# Editing a nanobody against a YgjP-like metallopeptidase

The target is a YgjP-like metallopeptidase domain-containing protein from Aminivibrio, possibly just one domain of it.

Target sequence: MADFQDRLPPYGVEFSSRKTLQISVHPGGRVTVKAPMFLDRAAVDRAVEEKREWILKKLEYFRSVPAPVSRAPLGQGSPIPFLGKIYPLDIREGKRFDALIEGGTLRVTLRKGTEPQASLPGLLNRWYSLKAAEEFPLAMKRCLPMCSSFLKDEPPLRIRTMRSRWGSCTGKGVVTLNTLLVKASPDCIDYVLLHELCHTVHPDHGRGFYSLLESVLPEWKDRRKELRERAKDLLFV

Starting nanobody: QVQLVESGGGLVQAGGSLRLSCAASGSISRIYTMGWYRQAPGKQRELVAAILNTGQTNYADSVKGRFTLSRDNAKNTVYLQMNSLKPEDTAVYYCNVISRNLYWGQGTQVTVSS

Folding the sequences together gives this model.
Amino acid sequence: MADFQDRLPPYGVEFSSRKTLQISVHPGGRVTVKAPMFLDRAAVDRAVEEKREWILKKLEYFRSVPAPVSRAPLGQGSPIPFLGKIYPLDIREGKRFDALIEGGTLRVTLRKGTEPQASLPGLLNRWYSLKAAEEFPLAMKRCLPMCSSFLKDEPPLRIRTMRSRWGSCTGKGVVTLNTLLVKASPDCIDYVLLHELCHTVHPDHGRGFYSLLESVLPEWKDRRKELRERAKDLLFV
Amino acid sequence: QVQLVESGGGLVQAGGSLRLSCAASGSISRIYTMGWYRQAPGKQRELVAAILNTGQTNYADSVKGRFTLSRDNAKNTVYLQMNSLKPEDTAVYYCNVISRNLYWGQGTQVTVSS
Repeated sequence: MADFQDRLPPYGVEFSSRKTLQISVHPGGRVTVKAPMFLDRAAVDRAVEEKREWILKKLEYFRSVPAPVSRAPLGQGSPIPFLGKIYPLDIREGKRFDALIEGGTLRVTLRKGTEPQASLPGLLNRWYSLKAAEEFPLAMKRCLPMCSSFLKDEPPLRIRTMRSRWGSCTGKGVVTLNTLLVKASPDCIDYVLLHELCHTVHPDHGRGFYSLLESVLPEWKDRRKELRERAKDLLFV
Repeated sequence: QVQLVESGGGLVQAGGSLRLSCAASGSISRIYTMGWYRQAPGKQRELVAAILNTGQTNYADSVKGRFTLSRDNAKNTVYLQMNSLKPEDTAVYYCNVISRNLYWGQGTQVTVSS
């Protein structure tokens, strides 16, 4: 009889000259392994089994969030999420690359001779990064007063694009927010930030963490639910 | 209250350079972000460049590679080195500081003639 709890999916193994074994869990539930040449397959399989709980937790996370799928090519009218709203893409030709919200659309200017399919994803990713650099410090300004009872100093803020989480907090208190979070509503952005700020006191997700989170954001469960429901819209560009 | 003192604007020919500075004076708590916005007549104000309290920088595509933002934390001052200026860079440039409060400078005019 096979495993009664959960089965690991089939996983691909790539052997190379690397020194360490790396297990990756991708959106969509695909698991891949990069392994050193000095390991045989049986050793790789044992190492993967030792990480079963971690892999299954990652897979469960991605079941609640759709895999990054190939979308229809970006084009005129494509729906672009930003701050909890959808802006149709308005592609124009002009003298320089540019992107701005205007008249309920995201107006993107491309230089003459630019192929939109090649340029738009990169331009939009850079636009999101710029907007995150604008919006996340404002979220910090909104959220820090709510944390005054337990947080004396303003944490360092980092912004990075991440594949599997909306934010993190290091043991030294550096807060990182996922660039893609800027697509979500300000309320969802604040929820993620407050969650990470609570980690400055409670590094794990025990009762103390949730008691603290609830004290600063009683509606946190609603925000978590909203963010999970919107995750499929947030995983493309 | 905090006051932002901007300097370095002016008139320059296309292809030229300017260096803007913004010093935060007064009593200020830890600064989360310093940066520059610009607004041309009839246009929306847009973020040009920002630097986070980790040192991470972000630039608008229209200025990337030409403008460099730097920060002197000891002086609470941010600098914007603007090279290879173009007529479309003509705007009022505003310093922005986010700490526990949001502060804006009065603006400094940059005019790039063709």

The site spans a helical face around Leu130, Glu134 and Pro137 and a loop and strand running from Glu154 to Ile159. Numbering is sequential along each chain, not by an antibody scheme. All structures and binding outcomes here are computed, and none is measured in an assay.

## N53V and S99D

What happens when the binder's CDR2 takes N53V and its CDR3 takes S99D?

Predicted binding is much weaker, and the variant has no reliable pose. Asn53 hydrogen-bonds to the backbone of the target's Pro155 and Leu157, which a valine side chain cannot do. Ser99 only grazes the target's Lys141, so the loss at 53 is the likelier cause, though neither edit is tested alone.

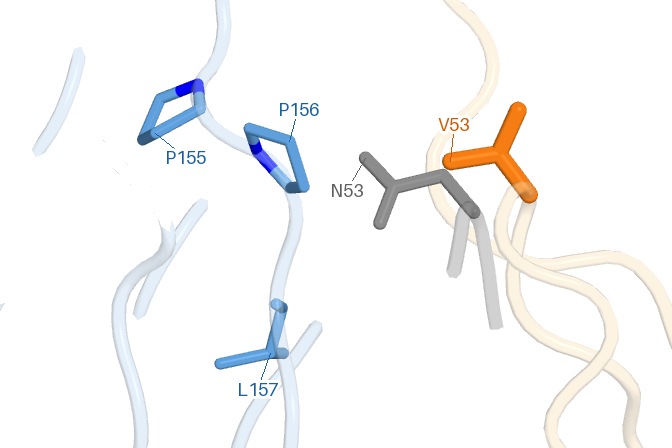
N53V laid onto the earlier pose near Pro155, Pro156 and Leu157, with the old side chain gray, the new one orange and target residues blue. Only one of the repeated predictions is pictured each time, with dashes for its possible hydrogen bonds; only those that persist from model to model count as bonds in the text.

## Y32Q and T33P

How does CDR1 respond to Y32Q with T33P?

The variant comes out far behind in the prediction, without a dependable placement. In the starting design, Tyr32 rests against the target's Met140, Lys141, Leu144 and Glu154, and Thr33 against its Pro137. Glutamine gives up the broad aromatic surface, while proline may distort the backbone.

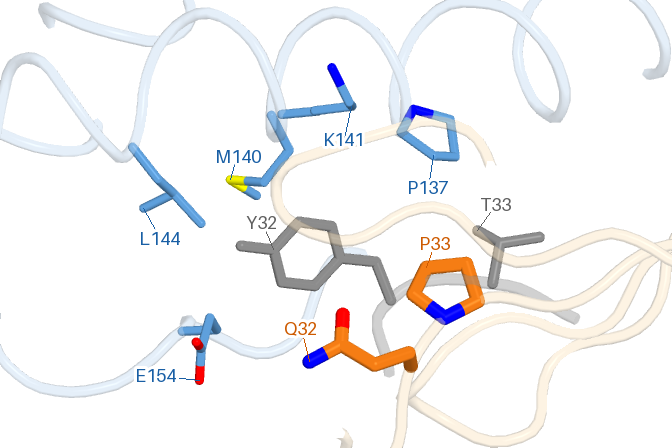
Y32Q and T33P laid onto the earlier pose beside Pro137, Met140, Lys141, Leu144 and Glu154.

## T54D and Q56E

What do two acidic edits in CDR2, T54D and Q56E, do?

Predicted affinity is about the same, so the starting design stays. Thr54 and Gln56 hydrogen-bond to the target's backbone at Leu157 and Ile159, respectively. The variant adopts another pose, where both acids form salt bridges with the target's Lys85. A similar outcome can thus hide a different interface.

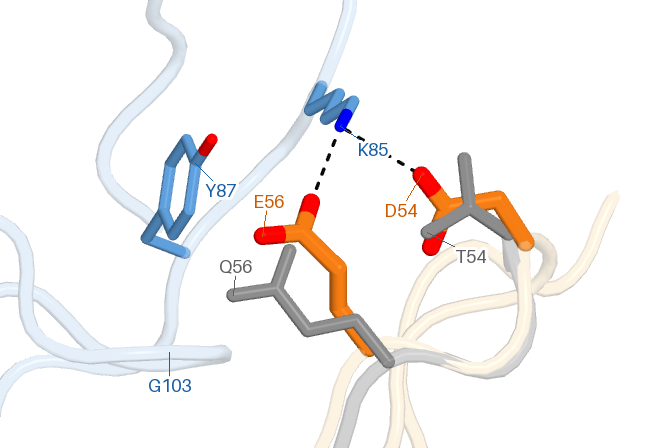
T54D and Q56E near Lys85, Tyr87 and Gly103, with the old binder laid onto the new pose.

## R30W and I98D

How does R30W in CDR1 fare with I98D in CDR3?

The pair is computed to be strongly unfavorable, leaving the pose uncertain. Arg30 lies against the target's Glu154, and Ile98 against its Pro137, Leu138 and Lys141. Tryptophan removes a positive charge beside an acid, and aspartate puts a charge on a largely nonpolar patch. Either could be costly.

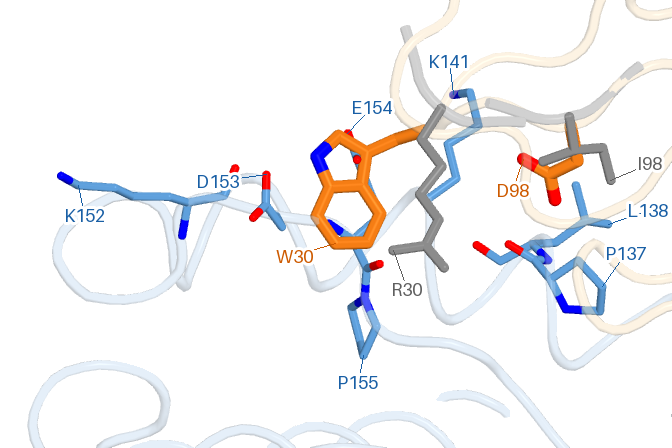
R30W and I98D laid onto the earlier pose near Pro137, Leu138, Lys141 and Glu154.

## L52W and N58D

What follows from L52W and N58D in CDR2?

Predicted affinity is much lower, and no trustworthy pose emerges. Leu52 touches the target's Ile159, and Asn58 its Ala133. Tryptophan may be too large for the space at 52, while aspartate brings a charge to a nonpolar contact.

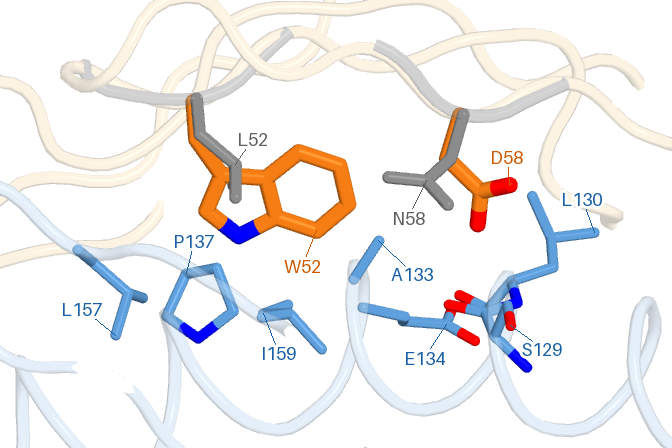
L52W and N58D laid onto the earlier pose near Ala133, Glu134, Leu157 and Ile159.

## R30N and Y59P

Where do R30N in CDR1 and Y59P in CDR2 leave the binder?

It falls far behind in the prediction and cannot be placed with confidence. Asparagine lacks arginine's reach and charge near the target's Glu154. Tyr59 only brushes the target's Leu130, so any harm from proline more likely comes through the binder's own backbone.

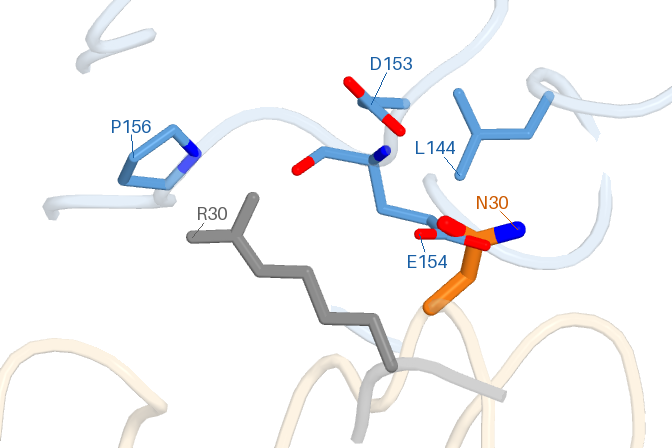
R30N laid onto the earlier pose near Leu144, Asp153, Glu154 and Pro156.

## R30K and N58W

What is the effect of R30K in CDR1 with N58W in CDR2?

Predicted binding is much stronger, and this variant becomes the best design so far. Lys30 keeps the positive charge and the contact with the target's Glu154, adding a hydrogen bond to its backbone. Trp58 extends beyond Ala133 to cover the target's Ser129 and Ile159, and hydrogen-bonds to Ser129.

Elsewhere, the binder's Gln44, Leu52 and Thr54 gain contacts with Leu100, Leu157 and Arg158, respectively, while Tyr32 loses Lys141. Fuller packing plausibly helps, but the credit belongs to the pair.

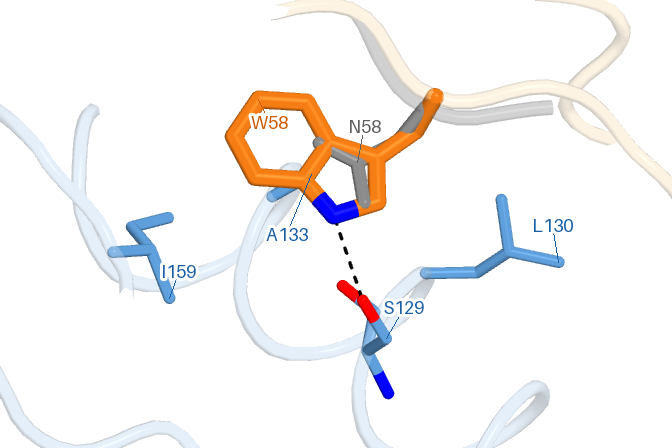
N58W beside Ser129, Leu130, Ala133 and Ile159.

## I98T and L102W

With Lys30 and Trp58 carried forward, what do I98T and L102W do in CDR3?

They are computed to be very unfavorable, with no settled pose. Threonine offers less nonpolar surface than Ile98 to the target's Pro137 and Leu138. Leu102 sits against the target's Lys141, where tryptophan may crowd the helix.

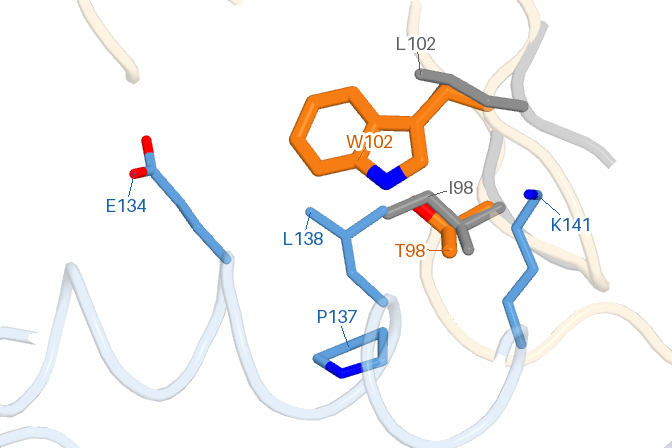
I98T and L102W laid onto the earlier pose near Glu134, Pro137, Leu138 and Lys141.

## Y59H and S99T

How do Y59H in CDR2 and S99T in CDR3 compare with the best design so far?

Predicted affinity is far lower. The original residues only skim the target's Leu130 and Lys141, and neither replacement makes a lasting contact. The pose shifts, and the binder's framework loses Tyr37's hydrogen bond to Glu134 and Glu46's salt bridge with Arg96, although Arg38 also leaves the like-charged Arg96. The local contacts do not explain the shift.

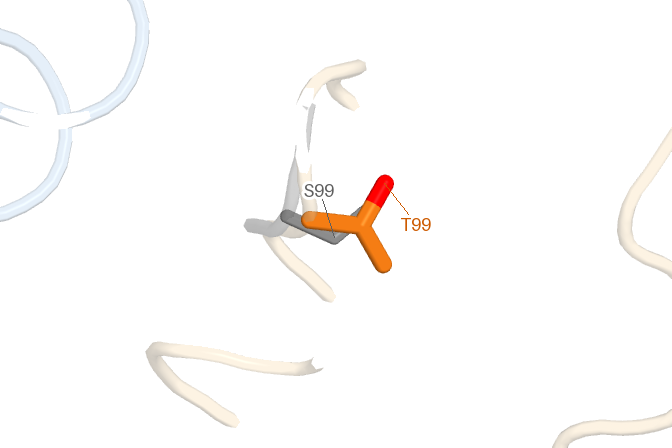
S99T, with no target residue close enough to be drawn.

## L52Y and N53I

What comes of the neighboring CDR2 edits L52Y and N53I?

Predicted binding weakens greatly, and the pose is unresolved. Tyrosine adds bulk where Leu52 fits against the target's Leu157 and Ile159. Isoleucine, like valine earlier, cannot supply Asn53's side-chain hydrogen bonds to the target's backbone.

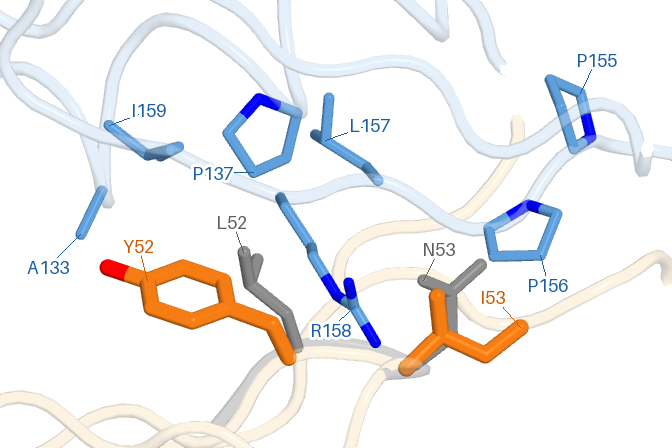
L52Y and N53I laid onto the earlier pose near Pro155, Pro156, Leu157 and Ile159.

## L52I and S99R

What changes with L52I in CDR2 and S99R in CDR3?

The variant comes out roughly level in the prediction and is not kept. Ile52 retains the target's Leu157 but loses Ile159. Arg99, replacing a marginal serine, forms a salt bridge with the target's Glu154, yet the binder's Arg100 loses its own bridge to that acid, and Gln44 loses Leu100. The new bridge appears to be an exchange with no net gain.

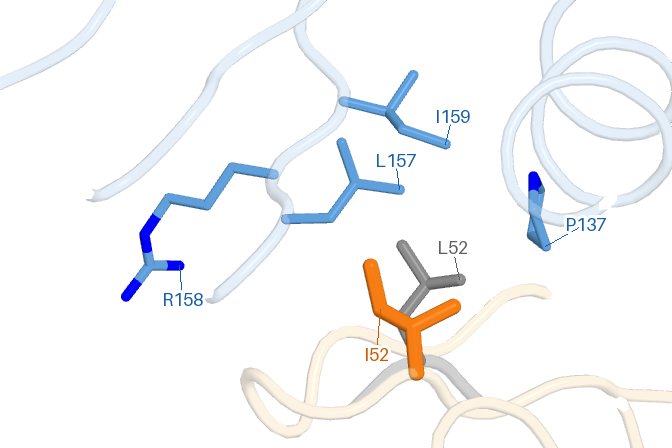
L52I near Pro137, Leu157, Arg158 and Ile159.

## Y32S and N101R

How does the binder take Y32S in CDR1 with N101R in CDR3?

The combination is computed to be highly unfavorable, and no pose is convincing. Serine is too small to reproduce Tyr32's packing against the target's Met140, Leu144 and Glu154. Asn101 just reaches the target's Lys141, which could repel an arginine.

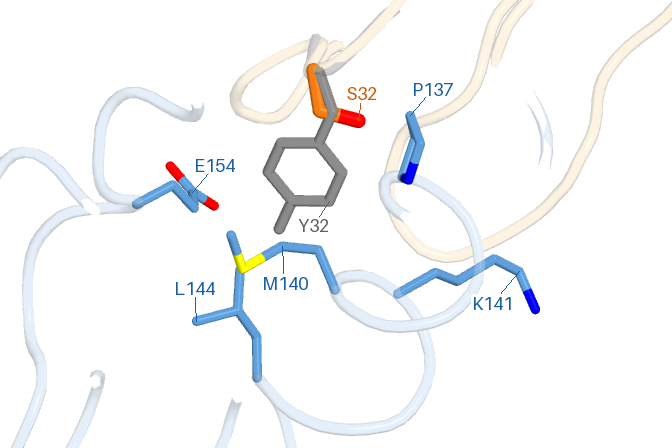
Y32S laid onto the earlier pose near Met140, Lys141, Leu144 and Glu154.

## T54A and W58L

What results from T54A and W58L in CDR2?

Predicted affinity is higher, making this the best design so far. Ala54 keeps the target's Pro156 but gives up Arg158 and Leu157, including the backbone hydrogen bond. Leu58 still covers Ser129 and Ala133, without tryptophan's hydrogen bond or its contact with Ile159.

The binder's Asn53 gains a hydrogen bond to Glu154 and packing against Pro156, while Tyr32 loses Met140 and Glu154, and Leu52 loses Leu157. Smaller side chains may let CDR2 settle better, but the contacts do not fully explain the gain.

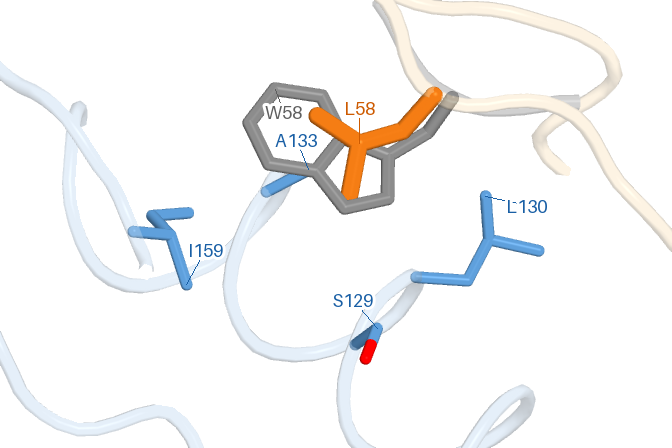
W58L beside Ser129, Leu130, Ala133 and Ile159.

## A54Y and Q56E

With Ala54 and Leu58 now in place, how do A54Y and Q56E fare in CDR2?

Predicted binding is far weaker, with no credible pose. Tyrosine may be too bulky where Ala54 meets the target's Pro156. Glutamate lacks the amide donor that Gln56 probably uses to bond to the backbone of the target's Ile159.

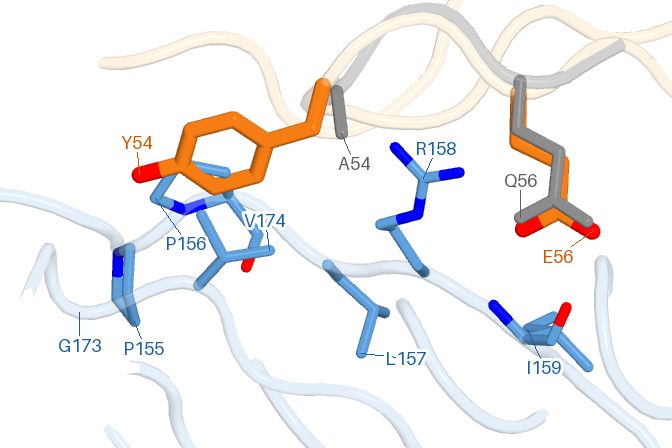
A54Y and Q56E laid onto the earlier pose along Pro156, Leu157, Arg158 and Ile159.

## I98Y and R100D

What do I98Y and R100D in CDR3 bring?

The variant lands well behind in the prediction, by a large margin, and its placement is uncertain. Tyrosine may overfill Ile98's spot against the target's Pro137 and Leu138. Arg100 now makes only glancing contacts, but aspartate there could be repelled by the target's Glu154.

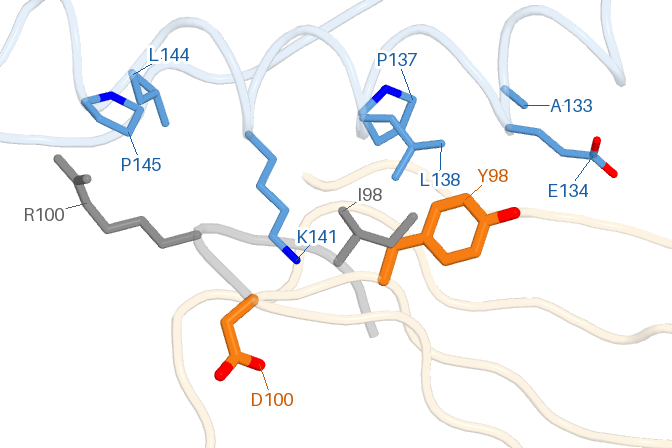
I98Y and R100D laid onto the earlier pose near Pro137, Leu138, Lys141 and Leu144.

## What the target wants from a binder

The best design overall carries R30K, T54A and N58L. Its predicted binding is much stronger than the starting design's, and its interface is modelled with confidence.

Final nanobody: QVQLVESGGGLVQAGGSLRLSCAASGSISKIYTMGWYRQAPGKQRELVAAILNAGQTLYADSVKGRFTLSRDNAKNTVYLQMNSLKPEDTAVYYCNVISRNLYWGQGTQVTVSS

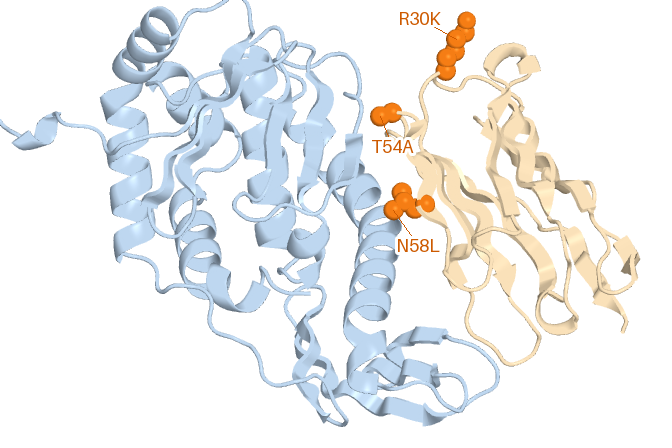
The final complex, with the target pale blue, the binder pale orange and side chains that differ from the start as orange spheres.

Because the edits come in pairs, preferences at single positions are inferences. The predictions favor a CDR2 that follows the target's loop and strand, with amides at Asn53 and Gln56 bonding to its backbone, a medium aliphatic residue at 52 and a small one at 54. They favor hydrophobic cover of the target's Ser129 and Ala133 from position 58, and the binder's Ile98 against Pro137 and Leu138, with Thr33 also on Pro137. Both improved designs keep Lys30 and Tyr32, although neither residue is a main contact in the final model.

The unedited framework also carries the modelled interface. Its Tyr37 and Gln44 hydrogen-bond to the target's Glu134 and Ile101, Leu47 lies against Leu130, and Glu46 and Asp61 pair with Arg96 and Arg126.

The predictions argue against aromatics at binder positions 52 and 54, nonpolar replacements for Asn53, proline at 33 or 59, and trading Ile98 for something polar or bulky. They also suggest caution with Tyr59 and Ser99, where even modest edits made together shift the pose.